Biochemist: The target is a tetratricopeptide repeat-containing protein from Pedobacter: MKTVLLLLFVWLKIGTPDLSACRRLLDGSFGSEKVTGQFYGQLKDVDEDDAPVMLGFRAMSEFMMSKHLVNPFSRISHFNRGRRLLEAAIEKDHTSAELLFFRLAIQSNAPSLLRYSSNIREDKLNLICYLKTGANQPHADKELHKRIKYYLLVNPYCTGEEKTLIKTL

The starting nanobody, numbered sequentially like the target, is: QVQLVESGGGLVQPGGSLRLSCAASGFTVREYDMYWVRQAPGKGPEWLSHMSPGSGSTKYTDSVKGRFTISRDNAKNTLYLQMNSLKPDDTAVYYCVALDLFFNGRLYWGQGTQVTVSS

Predicted structure:
């Protein structure tokens, strides 16, 4: 009886969205306070025991809360937590294209250049490399390839020459 | 180096008005989220008003909405708080605050100016 209940409890870890749902929630959160609240609420229990990419999505939900809130104490708390969680996720999986994409997006969107912008060149170049080679595998994540490609085409730190290359990938 | 200097506080009777000023240096006020925050004796800090960078959109906490007005003079790099219909409960130290998400993830505070509302 107790062993069956423990197995059911583990299997009933319900409510964590899959990767495609996380990507849709993230995309919707940029322009919508309501979607940001939903995104945050569905991911707030994700921790460092979960897959690094899921921790990265939780980090993004914290950044989106900081974007949409007014209370400066809450905004600082969410932003600093988002930064800590994203860097922890990247430390666990240094080569994840999705995590490097998240960091590039946050650092490129900053109006200031001094503290949380130091990885822009590195992450940009690794993502271009990903489009050239990592996406050509038989089990490659085609959705992630499109998301990275389209974002790099509008990123202000990609040069015209780089954008010409990215169009062919 | 960032510096915020508040002025204009003082003693005022209930129903009175005051205008607070915040002279900023080391950064451009227009480029940052700017706040007025107050701290009453024995209480934690309470944000009162917000002005967004660029456009200067404003928001207010419910306790001051309709009585307080935040404004900005970009040529003087100065933030203002017009306070009307003051009440004894408005007695506090008032701070000008700049939010820096991208450099340090922190708030920059002035030294504060005392506002006392009393008969």
């Amino acid at each position: 009886m107790k062993t069956v209940l423990l197995l059911l409890f583990v299997w009933l870890k319900i409510g964590t969205p899959d990767l495609s749902a996380c990507r849709r929630l993230l995309d919707g959160s940029f322009g919508s306070e309501k979607v940001t609240g939903q995104f945050y609420g569905q991911l707030k229990d994700v921790d460092e025991d979960d897959a690094p990419v899921m921790l990265g999505f939780r980090a993004m939900s914290e950044f989106m809360m900081s974007k949409h809130l007014v209370n400066p104490f809450s905004r600082i708390s969410h932003f600093n937590r988002g930064r800590r969680l994203l860097e922890a996720a990247i430390e666990k999986d240094h080569t994840s294209a999705e995590l490097l994409f998240f960091r590039l997006a946050i650092q490129s969107n900053a109006p200031s250049l001094l503290r949380y912008s130091s990885n822009i060149r590195e992450d940009k170049l690794n993502l271009i490399c990903y489009l050239k080679t990592g996406a050509n595998q038989p089990h490659a994540d085609k959705e992630l390839h499109k998301r990275i490609k389209y974002y790099l085409l509008v990123n202000p730190y990609c040069t015209g020459e780089e954008k010409t290359l990215i169009k062919t990938l | 180096q960032v510096q915020l200097v508040e002025s204009g506080g003082g003693l005022v009777q209930p129903g009175g008005s005051l205008r607070l000023s915040c002279a900023a240096s080391g950064f451009t006020v227009r480029e940052y989220d700017m706040y007025w925050v107050r701290q009453a004796p024995g209480k934690g800090p309470e944000w009162l008003s917000h002005m967004s960078p660029g456009s200067g959109s404003t928001k207010y906490t419910d306790s001051v909405k309709g009585r307080f007005t935040i404004s900005r003079d970009n040529a003087k790099n100065t933030l203002y708080l017009q306070m009307n219909s003051l009440k004894p409960d408005d007695t506090a130290v008032y701070y000008c605050v700049a939010l820096d998400l991208f450099f340090n993830g922190r708030l920059y505070w002035g030294q504060g100016t005392q506002v006392t509302v009393s008969s």

Structural biologist: All structures and outcomes here are computed, so the verdicts reflect predictions rather than measured affinities.

Biochemist: Take K59Y/D100W/N104Y. Binder Lys59 in CDR2 rests on target Val70; in CDR3, Asp100 grazes target Ile76 and Asn104 hydrogen-bonds to target Arg115. Is the variant predicted to attach better?

Structural biologist: No, it is predicted to attach less well. Tyr59 keeps the Val70 contact, but the other new rings only brush the target. The Arg115 bond and some neighbouring packing disappear, probably outweighing a new backbone bond to target Arg83. No single replacement can be blamed.

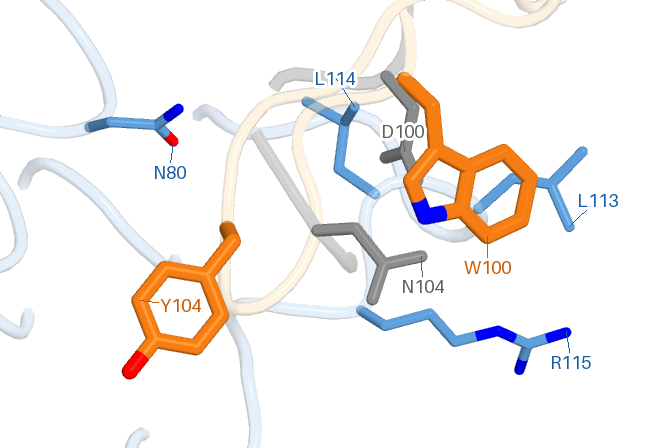
N104Y and D100W near target Asn80, Leu113, Leu114 and Arg115, with the old binder overlaid on the new pose (old side chains gray, new orange, target blue). Here and below, any dashes link polar atoms that lie close in one sampled model; the text goes by what most predictions agree on, which may be fewer bonds.

Biochemist: Binder Phe102 in CDR3 packs against target Phe79, Ala110 and Pro111 and shares a backbone hydrogen bond with target Tyr116. Does F102W cost any predicted binding?

Structural biologist: No, predicted binding holds. Tryptophan keeps that packing, adds target Asn109 and bonds to the target's Ile106 backbone, but loses the Tyr116 bond. The changes may cancel. The baseline stays.

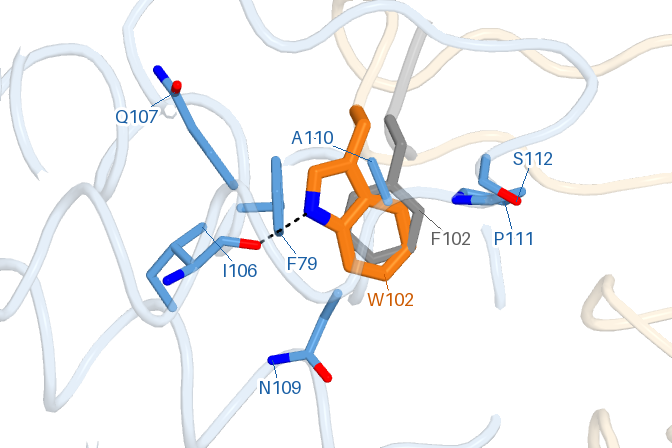
F102W beside target Phe79, Ile106 and Asn109 to Ser112.

Biochemist: Next door, binder Phe103 leans on target Arg115. Does F103S bring stronger predicted binding?

Structural biologist: No, it matches the baseline in the prediction and is not kept. Serine still touches Arg115, suggesting the ring contributes little.

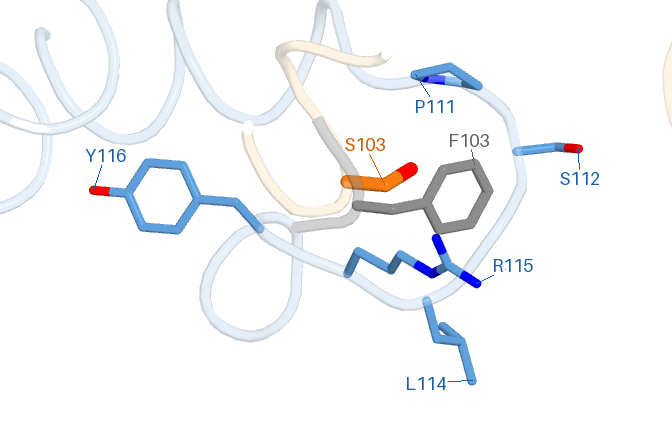
F103S near target Leu114, Arg115 and Tyr116.

Biochemist: Binder Leu99 in CDR3 packs against Arg75 and Ile76 on a target helix. Is predicted binding lower or higher after L99K?

Structural biologist: Far lower, and the model cannot place the binder reliably. A positive charge beside Arg75 is a plausible cause.

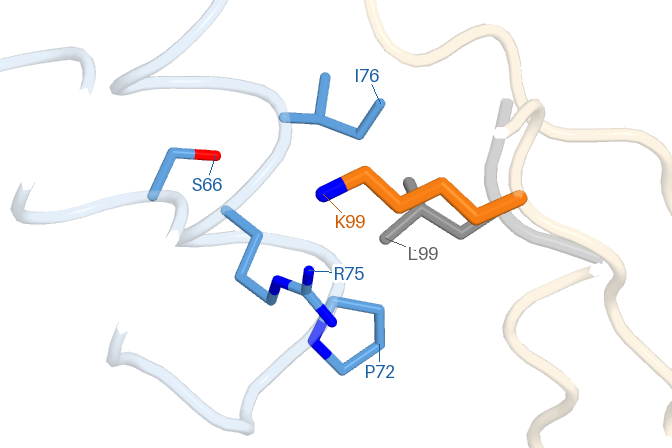
L99K overlaid on the earlier pose, near target Pro72, Arg75 and Ile76.

Biochemist: The backbone of binder Gly105, in CDR3, hydrogen-bonds to target Asn80. Is G105N expected to reinforce the interaction?

Structural biologist: No, it is likely left as is. Asparagine bonds to target Arg83 instead, apparently an even trade, so glycine remains.

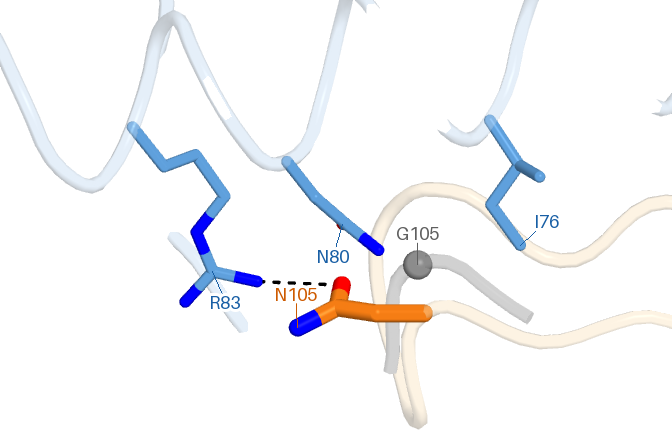
G105N near target Ile76, Asn80 and Arg83.

Biochemist: D33F/F102L/F103L changes both those phenylalanines and binder Asp33 in CDR1, which forms a salt bridge with target Arg75. Does it retain less predicted affinity?

Structural biologist: Yes, much less, with no trustworthy pose. Losing the charge pair or the aromatic packing at 102 could be responsible; this variant cannot separate them.

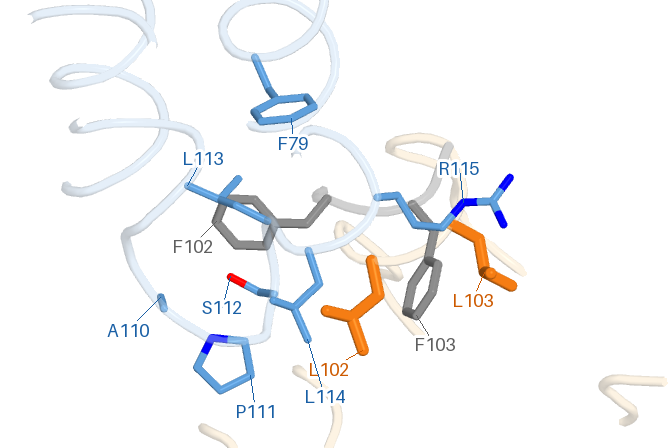
F102L and F103L near target Phe79 and Ala110 to Arg115.

Biochemist: Return to binder Phe103, against target Arg115. After F103P, does the modelled binder attach better?

Structural biologist: Yes, it is predicted to attach better and becomes the baseline. Proline itself makes only glancing contacts, but binder Phe102 now meets target Gln107 and Ser112, and binder Asn104 bonds to target Arg83. Proline restricts the backbone, so it may favor a loop shape that positions its neighbours well.

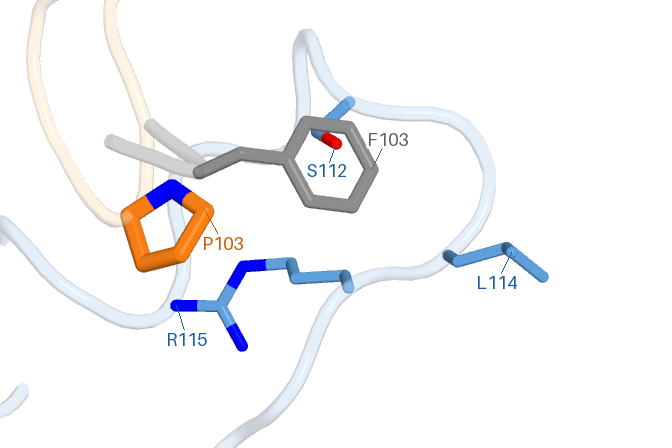
F103P near target Ser112, Leu114 and Arg115.

Biochemist: Does L99D, replacing the leucine on target Arg75 and Ile76, cost predicted binding?

Structural biologist: Yes, a great deal. Aspartate forms a salt bridge with Arg75, but the leucine's packing goes, as do the newly gained contacts of binder Phe102 and Asn104. Even a complementary charge seems a poor substitute for a hydrophobic side chain here.

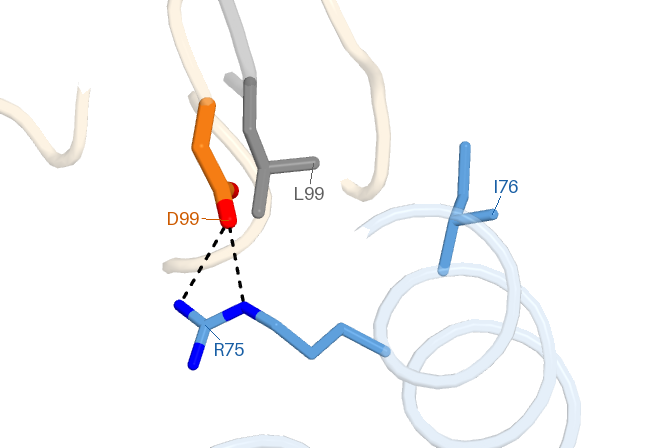
L99D beside target Arg75 and Ile76.

Biochemist: Consider Y32S/F102Y/Y108F. Binder Tyr32 in CDR1 touches target Pro111 and bonds to the target's Leu113 backbone. Phe102 contacts target Gln107 and Ser112, while Tyr108 in CDR3 has no consistent partner. Does stronger predicted binding result?

Structural biologist: Yes, and all three replacements enter the baseline. Ser32 only skims Leu113, which Phe108 now packs against. Tyr102 lies against target Phe79, Gln107 and Tyr116 and hydrogen-bonds to Gln107. Binder residues 101 and 102 both make backbone bonds with Pro111. The target loop seems better gripped, though the credit cannot be divided.

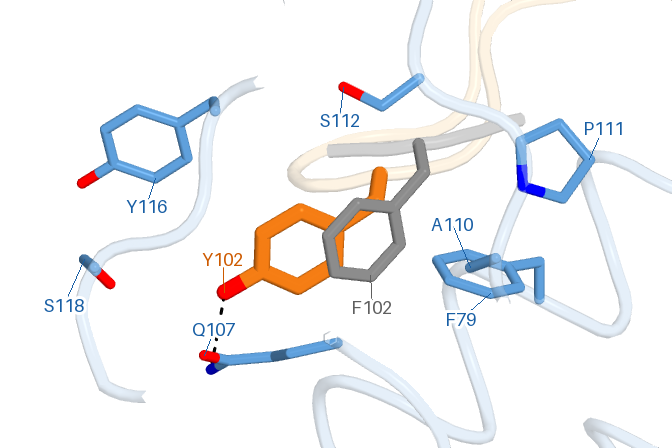
F102Y among target Phe79, Gln107, Pro111, Ser112 and Tyr116.

Biochemist: Binder Leu99 still sits on target Arg75 and Ile76. Is predicted binding lower or higher with L99H?

Structural biologist: Lower. Histidine keeps both contacts and adds a bond to the target's Pro72 backbone, so the contacts alone don't explain it. As with lysine and aspartate, polarity may be unwelcome in this spot.

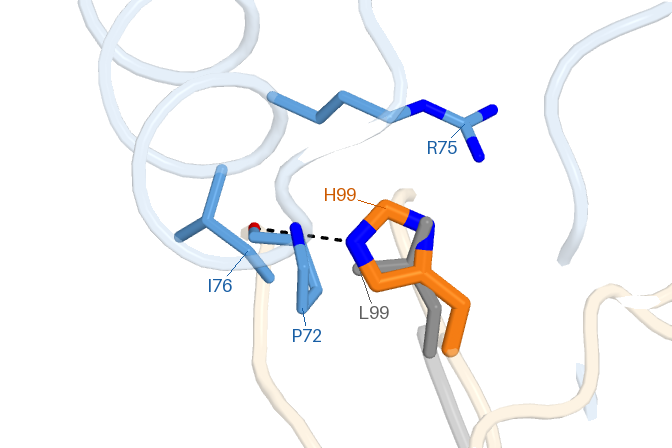
L99H near target Pro72, Arg75 and Ile76.

Biochemist: Now Y35E/P103S/G105F. Binder Tyr35 in CDR1 packs on target Pro72 and hydrogen-bonds to target Arg75 and the Val70 backbone. Pro103 contacts target Arg83 and Tyr116, and Gly105 bonds to target Asn80. Is the modelled interaction reinforced?

Structural biologist: No, it is likely badly undermined, and no dependable pose emerges. Losing the tyrosine's bonds, loosening the loop or adding bulk at 105 could each contribute.

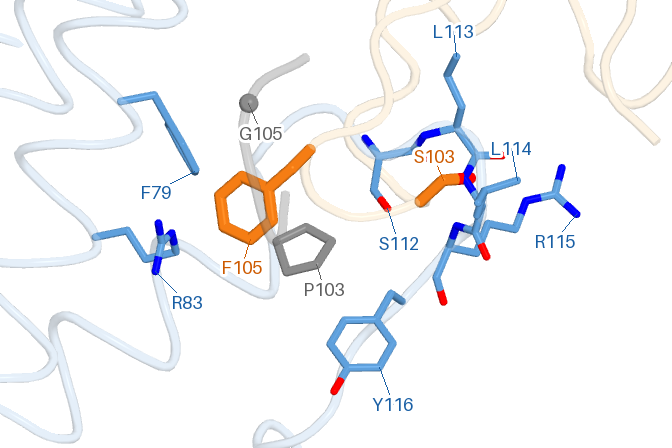
G105F and P103S overlaid on the earlier pose, near target Phe79, Arg83 and Ser112 to Tyr116.

Biochemist: In D100E/G105N/L107E, binder Asp100 starts out touching target Leu113 and bonding to its backbone, Gly105 bonding to target Asn80, and Leu107 in CDR3 packing on target Phe73 and Ile76. Is less predicted affinity retained?

Structural biologist: Yes, far less, with the binder's placement uncertain. G105N was tolerated earlier, so suspicion falls on the glutamates, particularly the one facing hydrophobic Phe73 and Ile76, though neither is isolated.

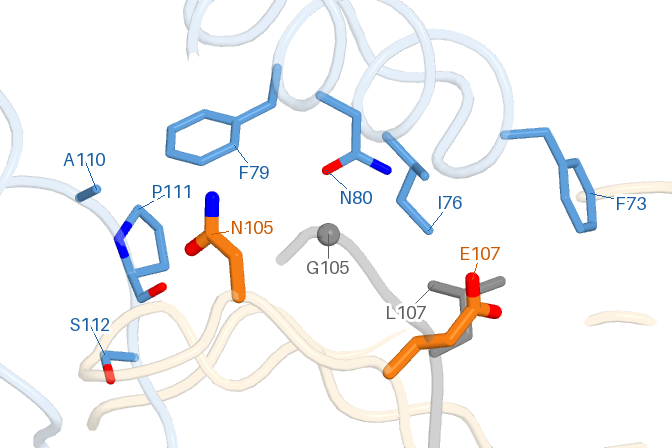
G105N and L107E overlaid on the earlier pose, near target Phe73, Ile76, Phe79 and Asn80.

Biochemist: Y35I changes only the tyrosine that engages target Val70, Pro72 and Arg75. Is attachment predicted to improve?

Structural biologist: No, it is predicted to be much poorer. Isoleucine still packs on Pro72 but makes neither hydrogen bond, suggesting that hydrophobic contact is insufficient.

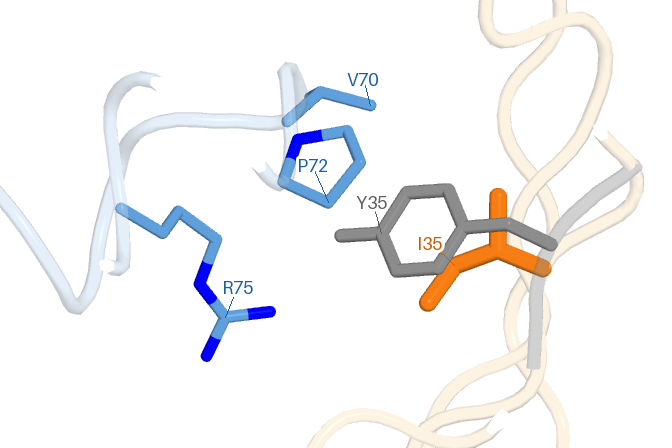
Y35I near target Val70, Pro72 and Arg75.

Biochemist: Y35Q puts an amide in place of that same tyrosine. Is there a predicted cost?

Structural biologist: Yes, a large one. Glutamine touches Pro72 but restores neither bond, and binder His50 loses contact with target Val70. The site probably needs tyrosine's rigid reach to position a hydroxyl.

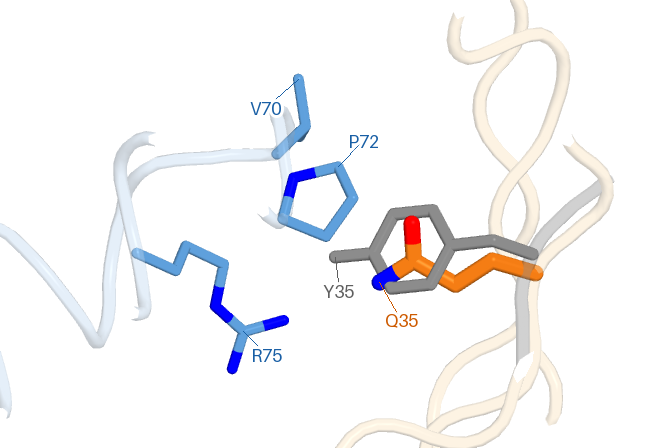
Y35Q near target Val70, Pro72 and Arg75.

Biochemist: Binder Asp100 touches target Leu113 and bonds to its backbone. Does D100T give stronger predicted binding?

Structural biologist: Yes, predicted binding strengthens, making this the baseline. Threonine keeps both interactions and adds target Leu114, which binder Pro103 and Phe108 now also touch, while Tyr102 reaches target Ile106. An uncharged side chain with a methyl group probably suits these leucines better than a carboxylate.

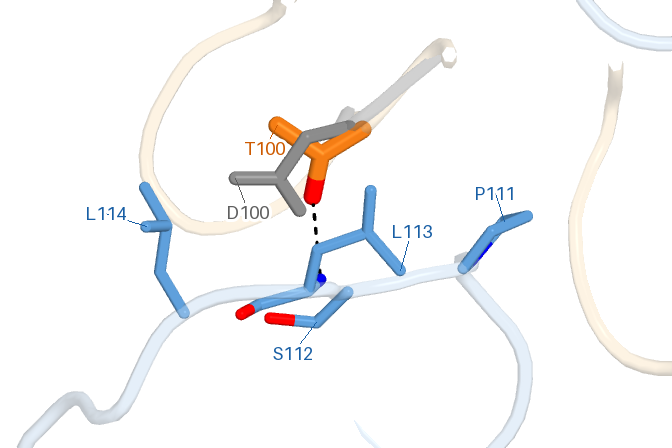
D100T beside target Pro111, Ser112, Leu113 and Leu114.

Biochemist: Binder Asn104 hydrogen-bonds to target Arg83. Is predicted binding lower or higher after N104H?

Structural biologist: Neither; it is essentially the same. Histidine only grazes target Asn80 and Arg83, so that bond seems dispensable. Asparagine stays.

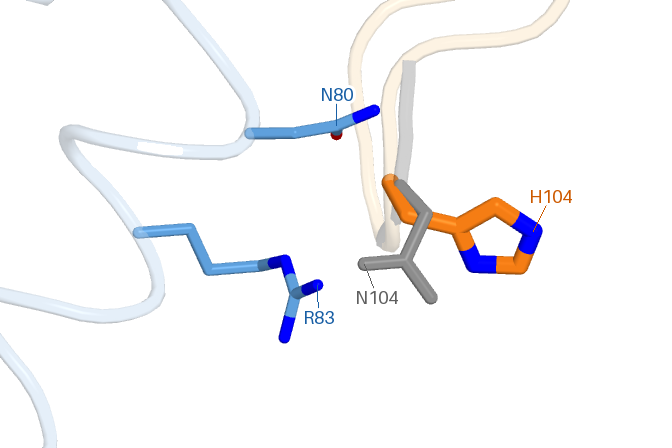
N104H near target Asn80 and Arg83.

Biochemist: Which design comes out best overall?

Structural biologist: Y32S/D100T/F102Y/F103P/Y108F, with a confidently modelled interface and far better predicted binding than the start: QVQLVESGGGLVQPGGSLRLSCAASGFTVRESDMYWVRQAPGKGPEWLSHMSPGSGSTKYTDSVKGRFTISRDNAKNTLYLQMNSLKPDDTAVYYCVALTLYPNGRLFWGQGTQVTVSS

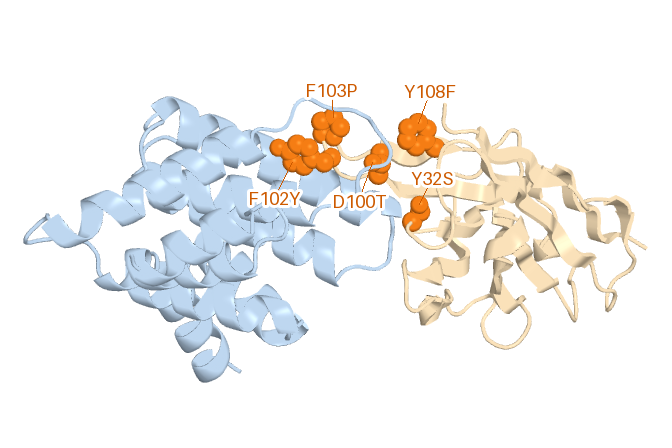
The final complex, target pale blue and binder pale orange, with side chains that differ from the start as orange spheres.

Biochemist: What does this target want from a binder?

Structural biologist: The predictions favor tyrosine at binder position 35, bonding to target Val70 and Arg75, and leucine at 99, against target Arg75 and Ile76. Binder Asp33 pairs with Arg75, and Leu107 covers target Phe73 and Ile76, though neither is tested alone. Framework Pro45, Trp47 and Trp109 add packing along target Val70 to Phe73.

In the binder's CDR3, they favor small, uncharged threonine at 100 beside target Leu113 and Leu114, an aromatic ring at 102 near target Phe79 and Gln107, and proline at 103. Positions 104 and 105 each tolerate a polar swap without gain. The predictions argue against charged or polar residues at 99, shorter substitutes for Tyr35, and giving up hydrophobic packing merely to gain a salt bridge.